# Mutating a minibinder against a DUF3284 domain-containing protein

The target was a DUF3284 domain-containing protein from Bacillota.

Target sequence: MKTTSTLDVSQEAFFDFLYLSIINDIKQSTQKNVSKDDITEGFEYKKTLANKMGRKGQVKVTLAELQPPTKYVAEFKSNQGINVISYEIESVNESQIKVTYTEEFIAADKLKDWNFKLLNFFYKKKSKKTIDATLKNIETYIKTKREEA

Starting minibinder sequence: VENILFRDQDEFQELLLIIEQIDELAEEIEENGGSEEAREALRKAIAPLADYFDSDDFDEETIDAVYDYQRKAERYLER

Backbone model:
Amino acid sequence: MKTTSTLDVSQEAFFDFLYLSIINDIKQSTQKNVSKDDITEGFEYKKTLANKMGRKGQVKVTLAELQPPTKYVAEFKSNQGINVISYEIESVNESQIKVTYTEEFIAADKLKDWNFKLLNFFYKKKSKKTIDATLKNIETYIKTKREEA
Amino acid sequence: VENILFRDQDEFQELLLIIEQIDELAEEIEENGGSEEAREALRKAIAPLADYFDSDDFDEETIDAVYDYQRKAERYLER
Repeated sequence: MKTTSTLDVSQEAFFDFLYLSIINDIKQSTQKNVSKDDITEGFEYKKTLANKMGRKGQVKVTLAELQPPTKYVAEFKSNQGINVISYEIESVNESQIKVTYTEEFIAADKLKDWNFKLLNFFYKKKSKKTIDATLKNIETYIKTKREEA
Repeated sequence: VENILFRDQDEFQELLLIIEQIDELAEEIEENGGSEEAREALRKAIAPLADYFDSDDFDEETIDAVYDYQRKAERYLER
């Protein structure tokens, strides 16, 4: 899926949020503290996720593209396939950006038809509205954090 | 920092894990008749599935498809 939204934050502030989020996710996932300089294109780490019933699974995260302040591409690999998410950021002016979000799931060959049908429903309803809500939450976080500083 | 960037992706990965678990347990039950432990594990895996689709963004057709999926998986408990 592909959607474009406008946010009232600077290009640098948005990309700094991406770095901060990645650093935090690496810490939560691996217990390692990394710096911005450690996070380069091709960087990989593993996450252990658990469902509500405590069953655990592994996800490999790869930063396939990392081109600050304009592009971020992450790949999330599990036994079921690879989910690819991208953010492409264009400056509109010093305090406003246009963000193009893309997401594509590449299913593993073993995925059964009824599972694929269910996932298609999940993806079809992951809409511009849902992505805009996430982006607005990011915008609000950035603005709130700067006001507190 | 809040988990704003990764929340949706983590939820999707949890859904994939549930689907994998259901597939594995359904296959085990079909091939080997299934233990009481396997059947209980399958029942537990099916139960929270609808929670991943419990959002204002999902329409009635989507919710019906989730329930149809759950009913198909539950039929393995009867084997």

All structures and binding effects described here were computed, not measured.

## F12V and D51E

Predicted binding was reduced by F12V with D51E. In the binder's first helix, Phe12 had lain against the target's Asn83, Phe105, Leu119, Phe122 and Tyr123, whereas valine reached only Phe122. Glu51, in the second helix, preserved the salt bridge to target Lys52. Lost packing may have contributed, and the starting design remained the parent sequence.

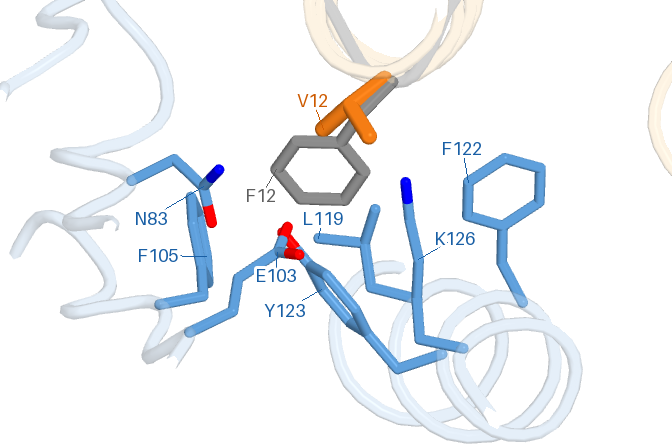
F12V near target Phe105, Leu119, Phe122 and Tyr123, with the old side chain gray, the new one orange and target residues blue. Only one of the repeated predictions is pictured each time, with dashes for its possible hydrogen bonds; the text goes by what most predictions agree on, which may be fewer bonds.

## E20F and Y52P

The variant carrying E20F and Y52P was expected to be a weaker binder. Phenylalanine at first-helix position 20 touched target Gln80 and Leu111 but could not make glutamate's hydrogen bond to Asn79. Tyr52 had only grazed the target, although proline there may have strained the second helix.

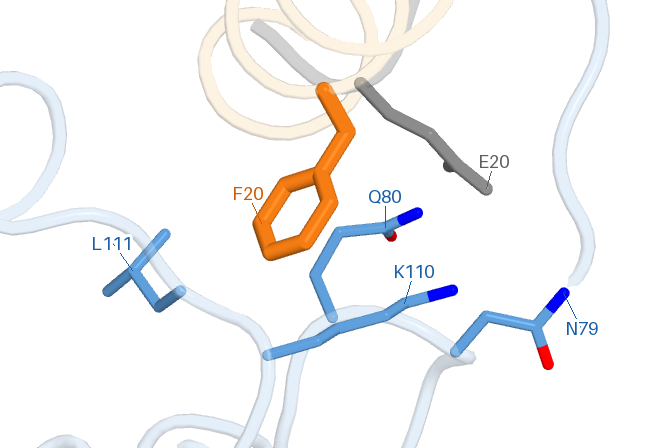
E20F beside target Asn79, Gln80 and Leu111.

## F6A and D23A

Computed binding went down with F6A and D23A, both in the first helix. Phe6 had covered target Ser21, Ile22, Asp25 and Phe76, while the much smaller alanine met only Asp25. Ala23 touched target Trp114 but gave up contact with Lys112 and a hydrogen bond to Asn115.

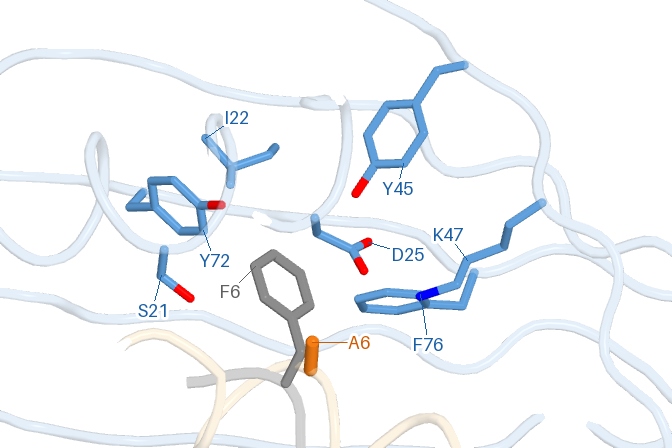
F6A near target Ser21, Ile22, Asp25 and Phe76.

## L5I and F12I

Together, L5I and F12I improved predicted binding. Leu5, early in the first helix, had contacted target Leu18, Ser21 and Tyr87. Isoleucine kept Tyr87 and reached Phe17 and Ile138, perhaps fitting this hydrophobic patch better. Ile12 retained only target Phe122 and Tyr123, so the full reach of phenylalanine was evidently dispensable here. Binder Glu2 also gained hydrogen bonds to target Ser21 and Tyr141. Neither mutation could be credited alone, and both entered the parent sequence.

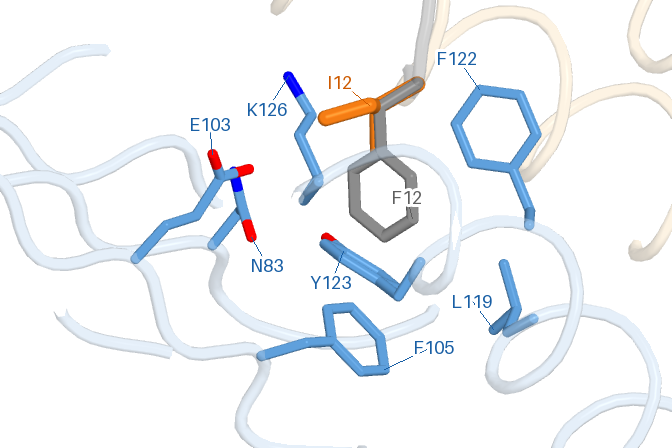
F12I near target Phe105, Leu119, Phe122 and Tyr123.

## F6N and Q21L

With F6N and Q21L, computed binding fell sharply. Asn6 hydrogen-bonded to the backbone of target Ser21 but, like alanine, lost Ile22 and Phe76, suggesting that this site favored a large nonpolar group. Further along the helix, Leu21 still lay against target Arg55 but lacked glutamine's hydrogen bond to Asn51.

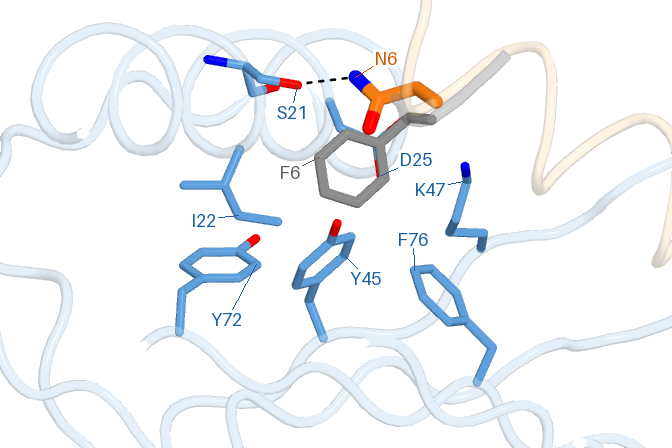
F6N near target Ser21, Ile22, Asp25 and Phe76.

## Q9K and L15T

The first-helix mutations Q9K and L15T gave a much weaker predicted binder. Lys9 kept glutamine's contacts with target Phe76 and Asn83 and added a salt bridge to Glu103, but also brought its positive charge near Lys126. Thr15 still touched target Phe122, with less nonpolar surface than leucine, while binder Glu11 and Ile12 lost that ring. Repulsion and poorer packing may have outweighed the new ion pair.

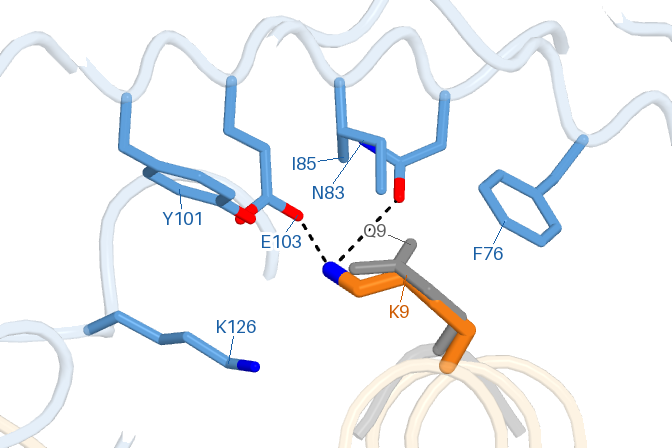
Q9K near target Phe76, Asn83, Glu103 and Lys126.

## D23E and T62K

Predicted binding declined after D23E and T62K. The longer Glu23 touched target Lys112 and Trp114 and hydrogen-bonded to Asn115, but lost aspartate's salt bridge to Lys112. In the third helix, Lys62 kept threonine's contact with target Phe121 and also met Lys125, a potentially unfavorable neighbor for another positive charge.

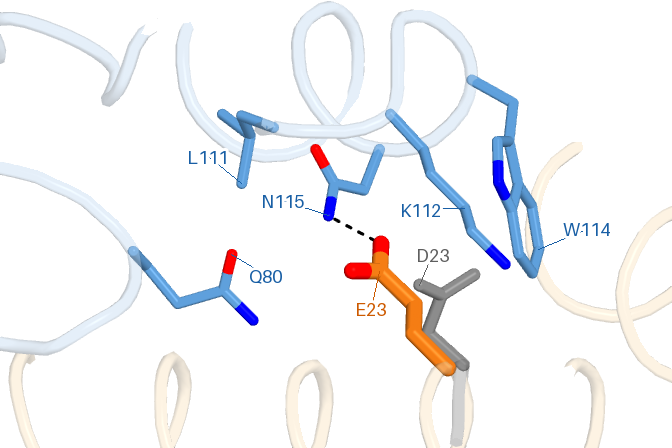
D23E beside target Lys112, Trp114 and Asn115.

## Q13N and I19Q

Combining Q13N with I19Q lowered computed binding. Both sat in the first helix, where the shorter Asn13 kept target Val59 but no longer reached Leu49. Ile19 had rested on target Asn115, Leu118 and Leu119. Glutamine hydrogen-bonded to the Asn115 backbone but left both leucines, probably a poor exchange on a hydrophobic surface.

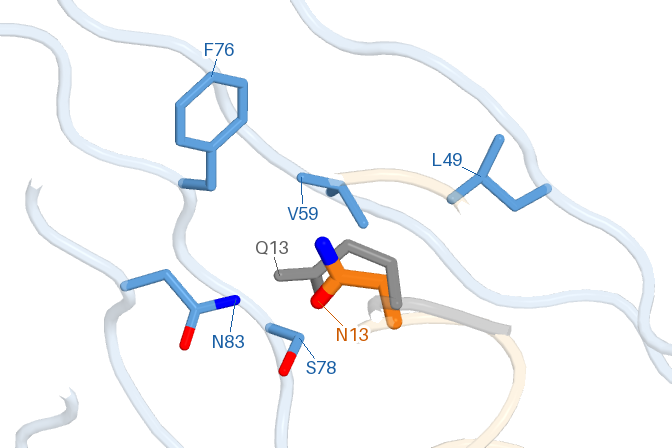
Q13N near target Leu49, Val59 and Phe76.

## F58Y and T62I

A weaker binder was expected from F58Y with T62I. Phe58, in the loop before the third helix, had packed against target Phe122 and Lys125, but tyrosine made no lasting contact. Ile62 touched target Lys125 in place of Phe121. Even these modest chemical changes thus appeared to loosen the hold on the target's exposed aromatic rings.

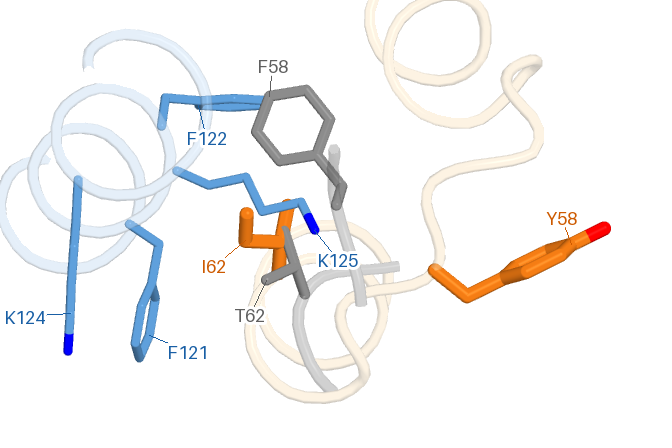
T62I and F58Y near target Phe121, Phe122 and Lys125.

## E14K and Y69V

Computed binding dropped when E14K accompanied Y69V. First-helix position 14 only skimmed the target with either side chain. Tyr69, in the third helix, had packed against target Trp114, Asn115 and Leu118 and hydrogen-bonded to Asn115, whereas valine merely brushed Phe116. Losing the tyrosine seemed the likelier cause, although it was not tested alone.

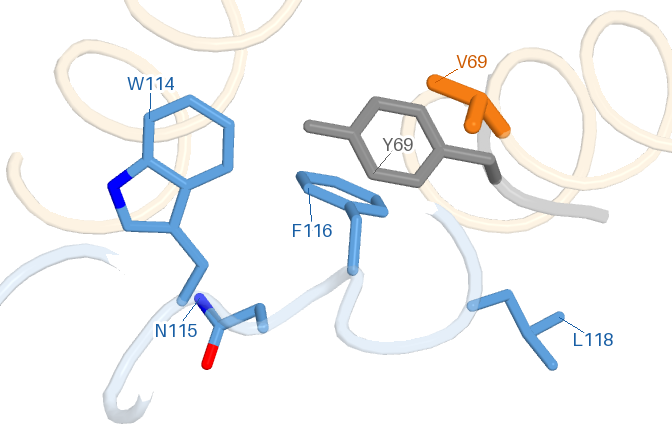
Y69V near target Trp114, Asn115, Phe116 and Leu118.

## Q21E and F58Q

The pair Q21E and F58Q reduced predicted binding. Glu21 stayed against target Arg55 without forming a salt bridge and, like leucine earlier, lost the hydrogen bond to Asn51. Gln58, like tyrosine, failed to maintain the loop's contacts with target Phe122 and Lys125.

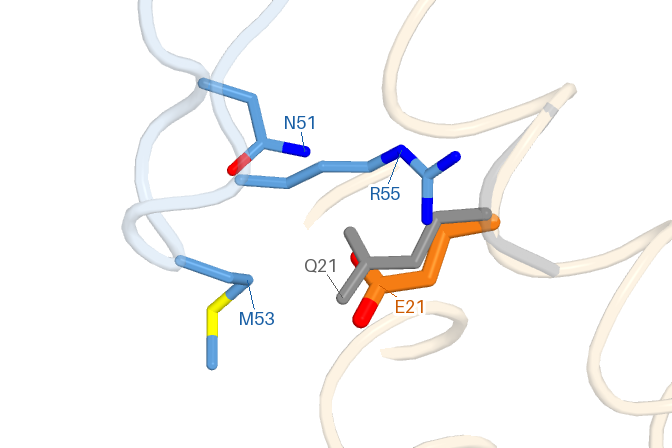
Q21E beside target Asn51 and Arg55.

## D10Q and L16Y

Predicted binding was essentially unchanged by D10Q and L16Y in the first helix. Gln10 removed a like-charge encounter with target Asp25 but also a salt bridge to Lys47. Tyr16 kept leucine's packing on target Gln80, Phe105 and Leu119 and hydrogen-bonded to Asn83, while binder Gln9 lost its own bond to that residue. Gains and losses may have canceled, and the parent sequence was retained.

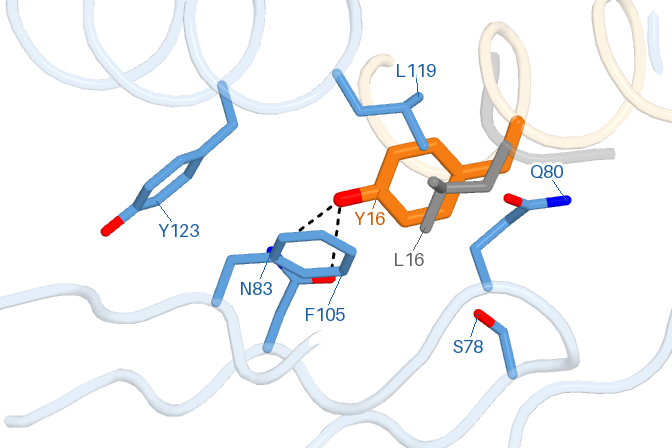
L16Y near target Gln80, Asn83, Phe105 and Leu119.

## V1S and E2P

Computed binding went up with V1S and E2P, at the binder's amino terminus. Ser1 only grazed target Phe17 and Tyr141, against which valine had packed. Pro2 lost glutamate's hydrogen bond to target Tyr141 but kept the packing on Leu20 and Tyr141 and the backbone hydrogen bond to Ser21. These contacts did not explain the gain, although proline may have stiffened the approach to the first helix. Both mutations were carried into the parent sequence.

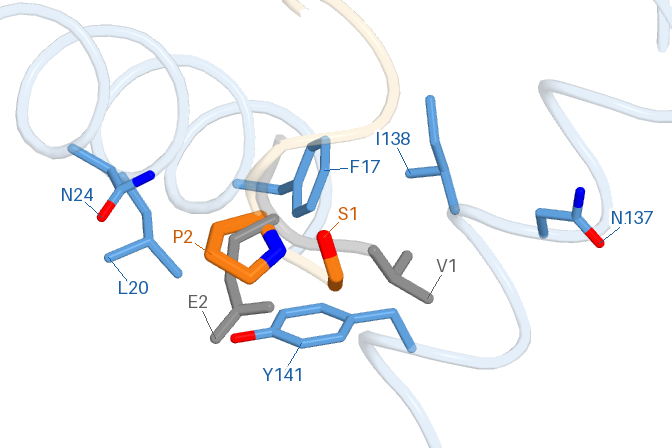
E2P and V1S near target Phe17, Leu20 and Tyr141.

## D8K and A26L

Introducing D8K and A26L into the first helix weakened predicted binding. Asp8 had lightly touched target Lys126 and Thr134, and lysine was similarly peripheral, near Thr130 and Thr134. Leu26 reached target Trp114, which alanine had not. Binder Glu11 lost its salt bridge to target Lys125, but that had also happened with D10Q and L16Y, so the contacts offered no clear explanation.

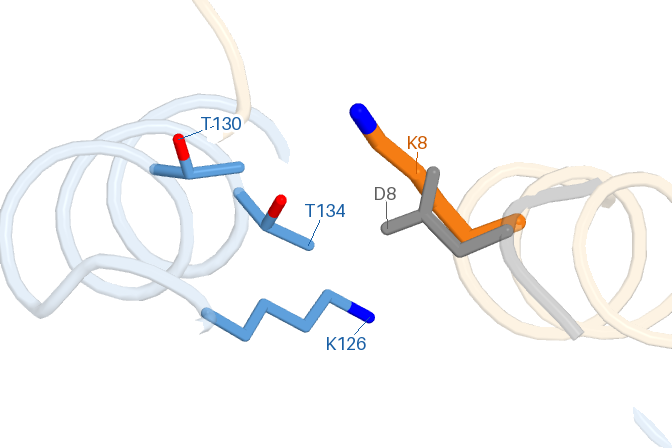
D8K near target Lys126, Thr130 and Thr134.

## P2E and F53L

The variant with P2E and F53L was expected to bind more weakly. Restoring glutamate at position 2 preserved the contacts with target Leu20 and Ser21 but exchanged Tyr141 for Asn24. In the second helix, Phe53 had packed against target Leu118 and Phe122, and the smaller leucine held neither. Either mutation could have contributed.

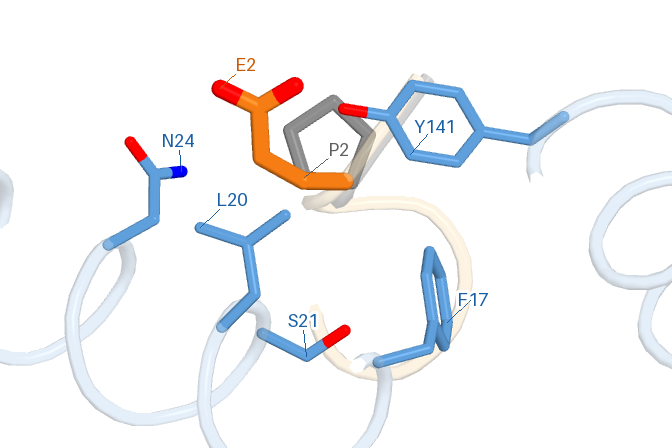
P2E near target Leu20, Ser21, Asn24 and Tyr141.

## A26L and Q70M

Predicted binding was greatly reduced by A26L with Q70M. Leu26 again met target Trp114, and Met70, in the third helix, reached target Met53, where neither original residue had made a stable contact. Meanwhile, binder Ile18 lost target Asn51 and binder Glu20 lost its packing on Asn79. The new side chains may have shifted the binder, though the size of the decline remained unexplained.

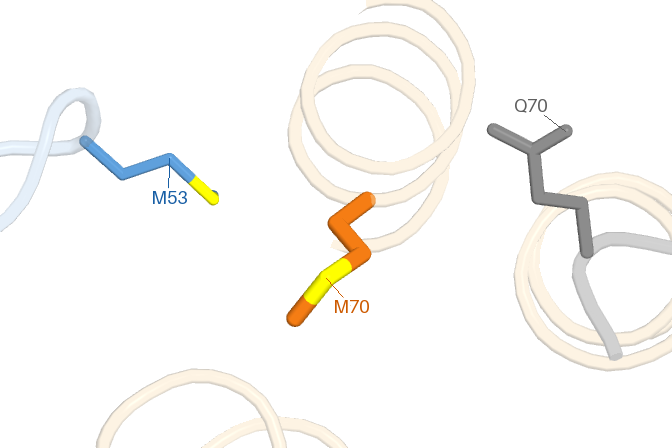
Q70M near target Met53, with the old binder superimposed on the new pose.

## D23S and D56P

With D23S and D56P, computed binding went down. Ser23 hydrogen-bonded to target Asn115 but gave up the salt bridge to Lys112. Neither alanine nor glutamate had made that bridge either, consistent with a preference for aspartate. Pro56, in the loop after the second helix, barely reached target Lys129 and replaced an aspartate that had no persistent contact.

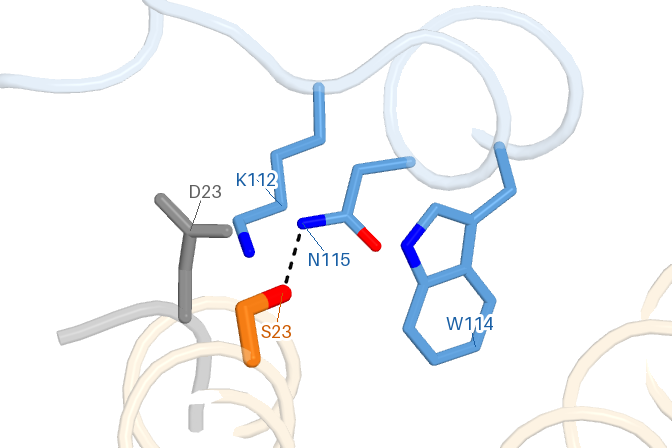
D23S beside target Lys112, Trp114 and Asn115.

## F53L and Q70M

Pairing F53L with Q70M also gave a weaker predicted binder. Leu53 again lost target Leu118 and Phe122, and this time Met70 made no lasting contact. Binder Glu11 and Ile12 also lost target Phe122, suggesting that Phe53 helped organize the packing around that ring.

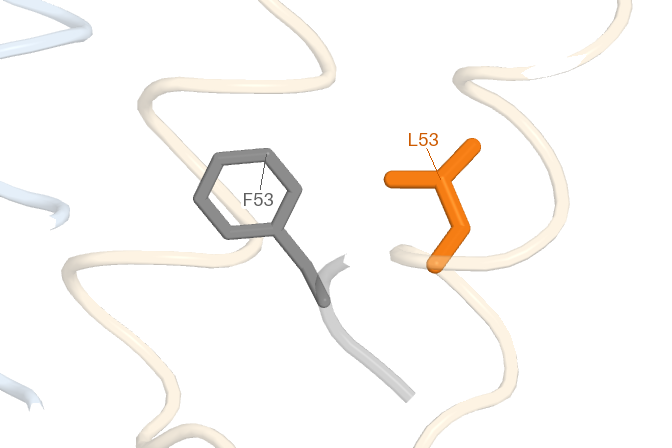
F53L, with the old binder superimposed on the new pose and no target residue close enough to be drawn.

## What the predictions favored

The best design combined V1S, E2P, L5I and F12I. It had a confidently modelled interface and was expected to be a much stronger binder than the starting design.

Final minibinder sequence: SPNIIFRDQDEIQELLLIIEQIDELAEEIEENGGSEEAREALRKAIAPLADYFDSDDFDEETIDAVYDYQRKAERYLER

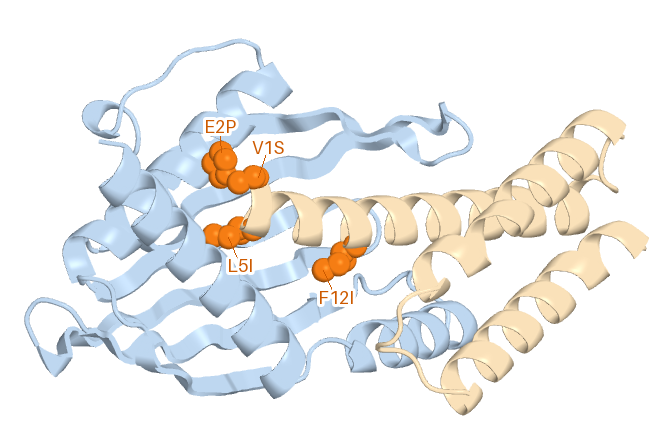
The whole final complex, with the target pale blue, the binder pale orange and side chains differing from the start as orange spheres.

Because mutations came in pairs, individual preferences remained inferences. The predictions favored a first helix with a hydrophobic face: binder Ile5 against target Phe17, Tyr87 and Ile138, Phe6 against Ile22 and Phe76, and Ile12, Leu15, Leu16 and Ile19 along the surface formed by Phe105, Leu118, Leu119, Phe122 and Tyr123. Tyrosine also appeared tolerable at position 16, and Ser1 with Pro2 suited the terminus. Beyond that helix, the binder's aromatic Phe53, Phe58 and Tyr69 were favored for covering target Trp114, Leu118 and Phe122.

Polar positions seemed to need a particular length and chemistry: glutamine at binder positions 9 and 21 for target Asn83 and Asn51, glutamate at 20 for Asn79, and aspartate at 23 for Lys112. The predictions argued against shrinking the aromatic residues at 6, 53 and 69, trading hydrophobic packing for a hydrogen bond, placing lysine near target Lys125 or Lys126, and adding nonpolar bulk at positions 26 and 70 merely to gain contact.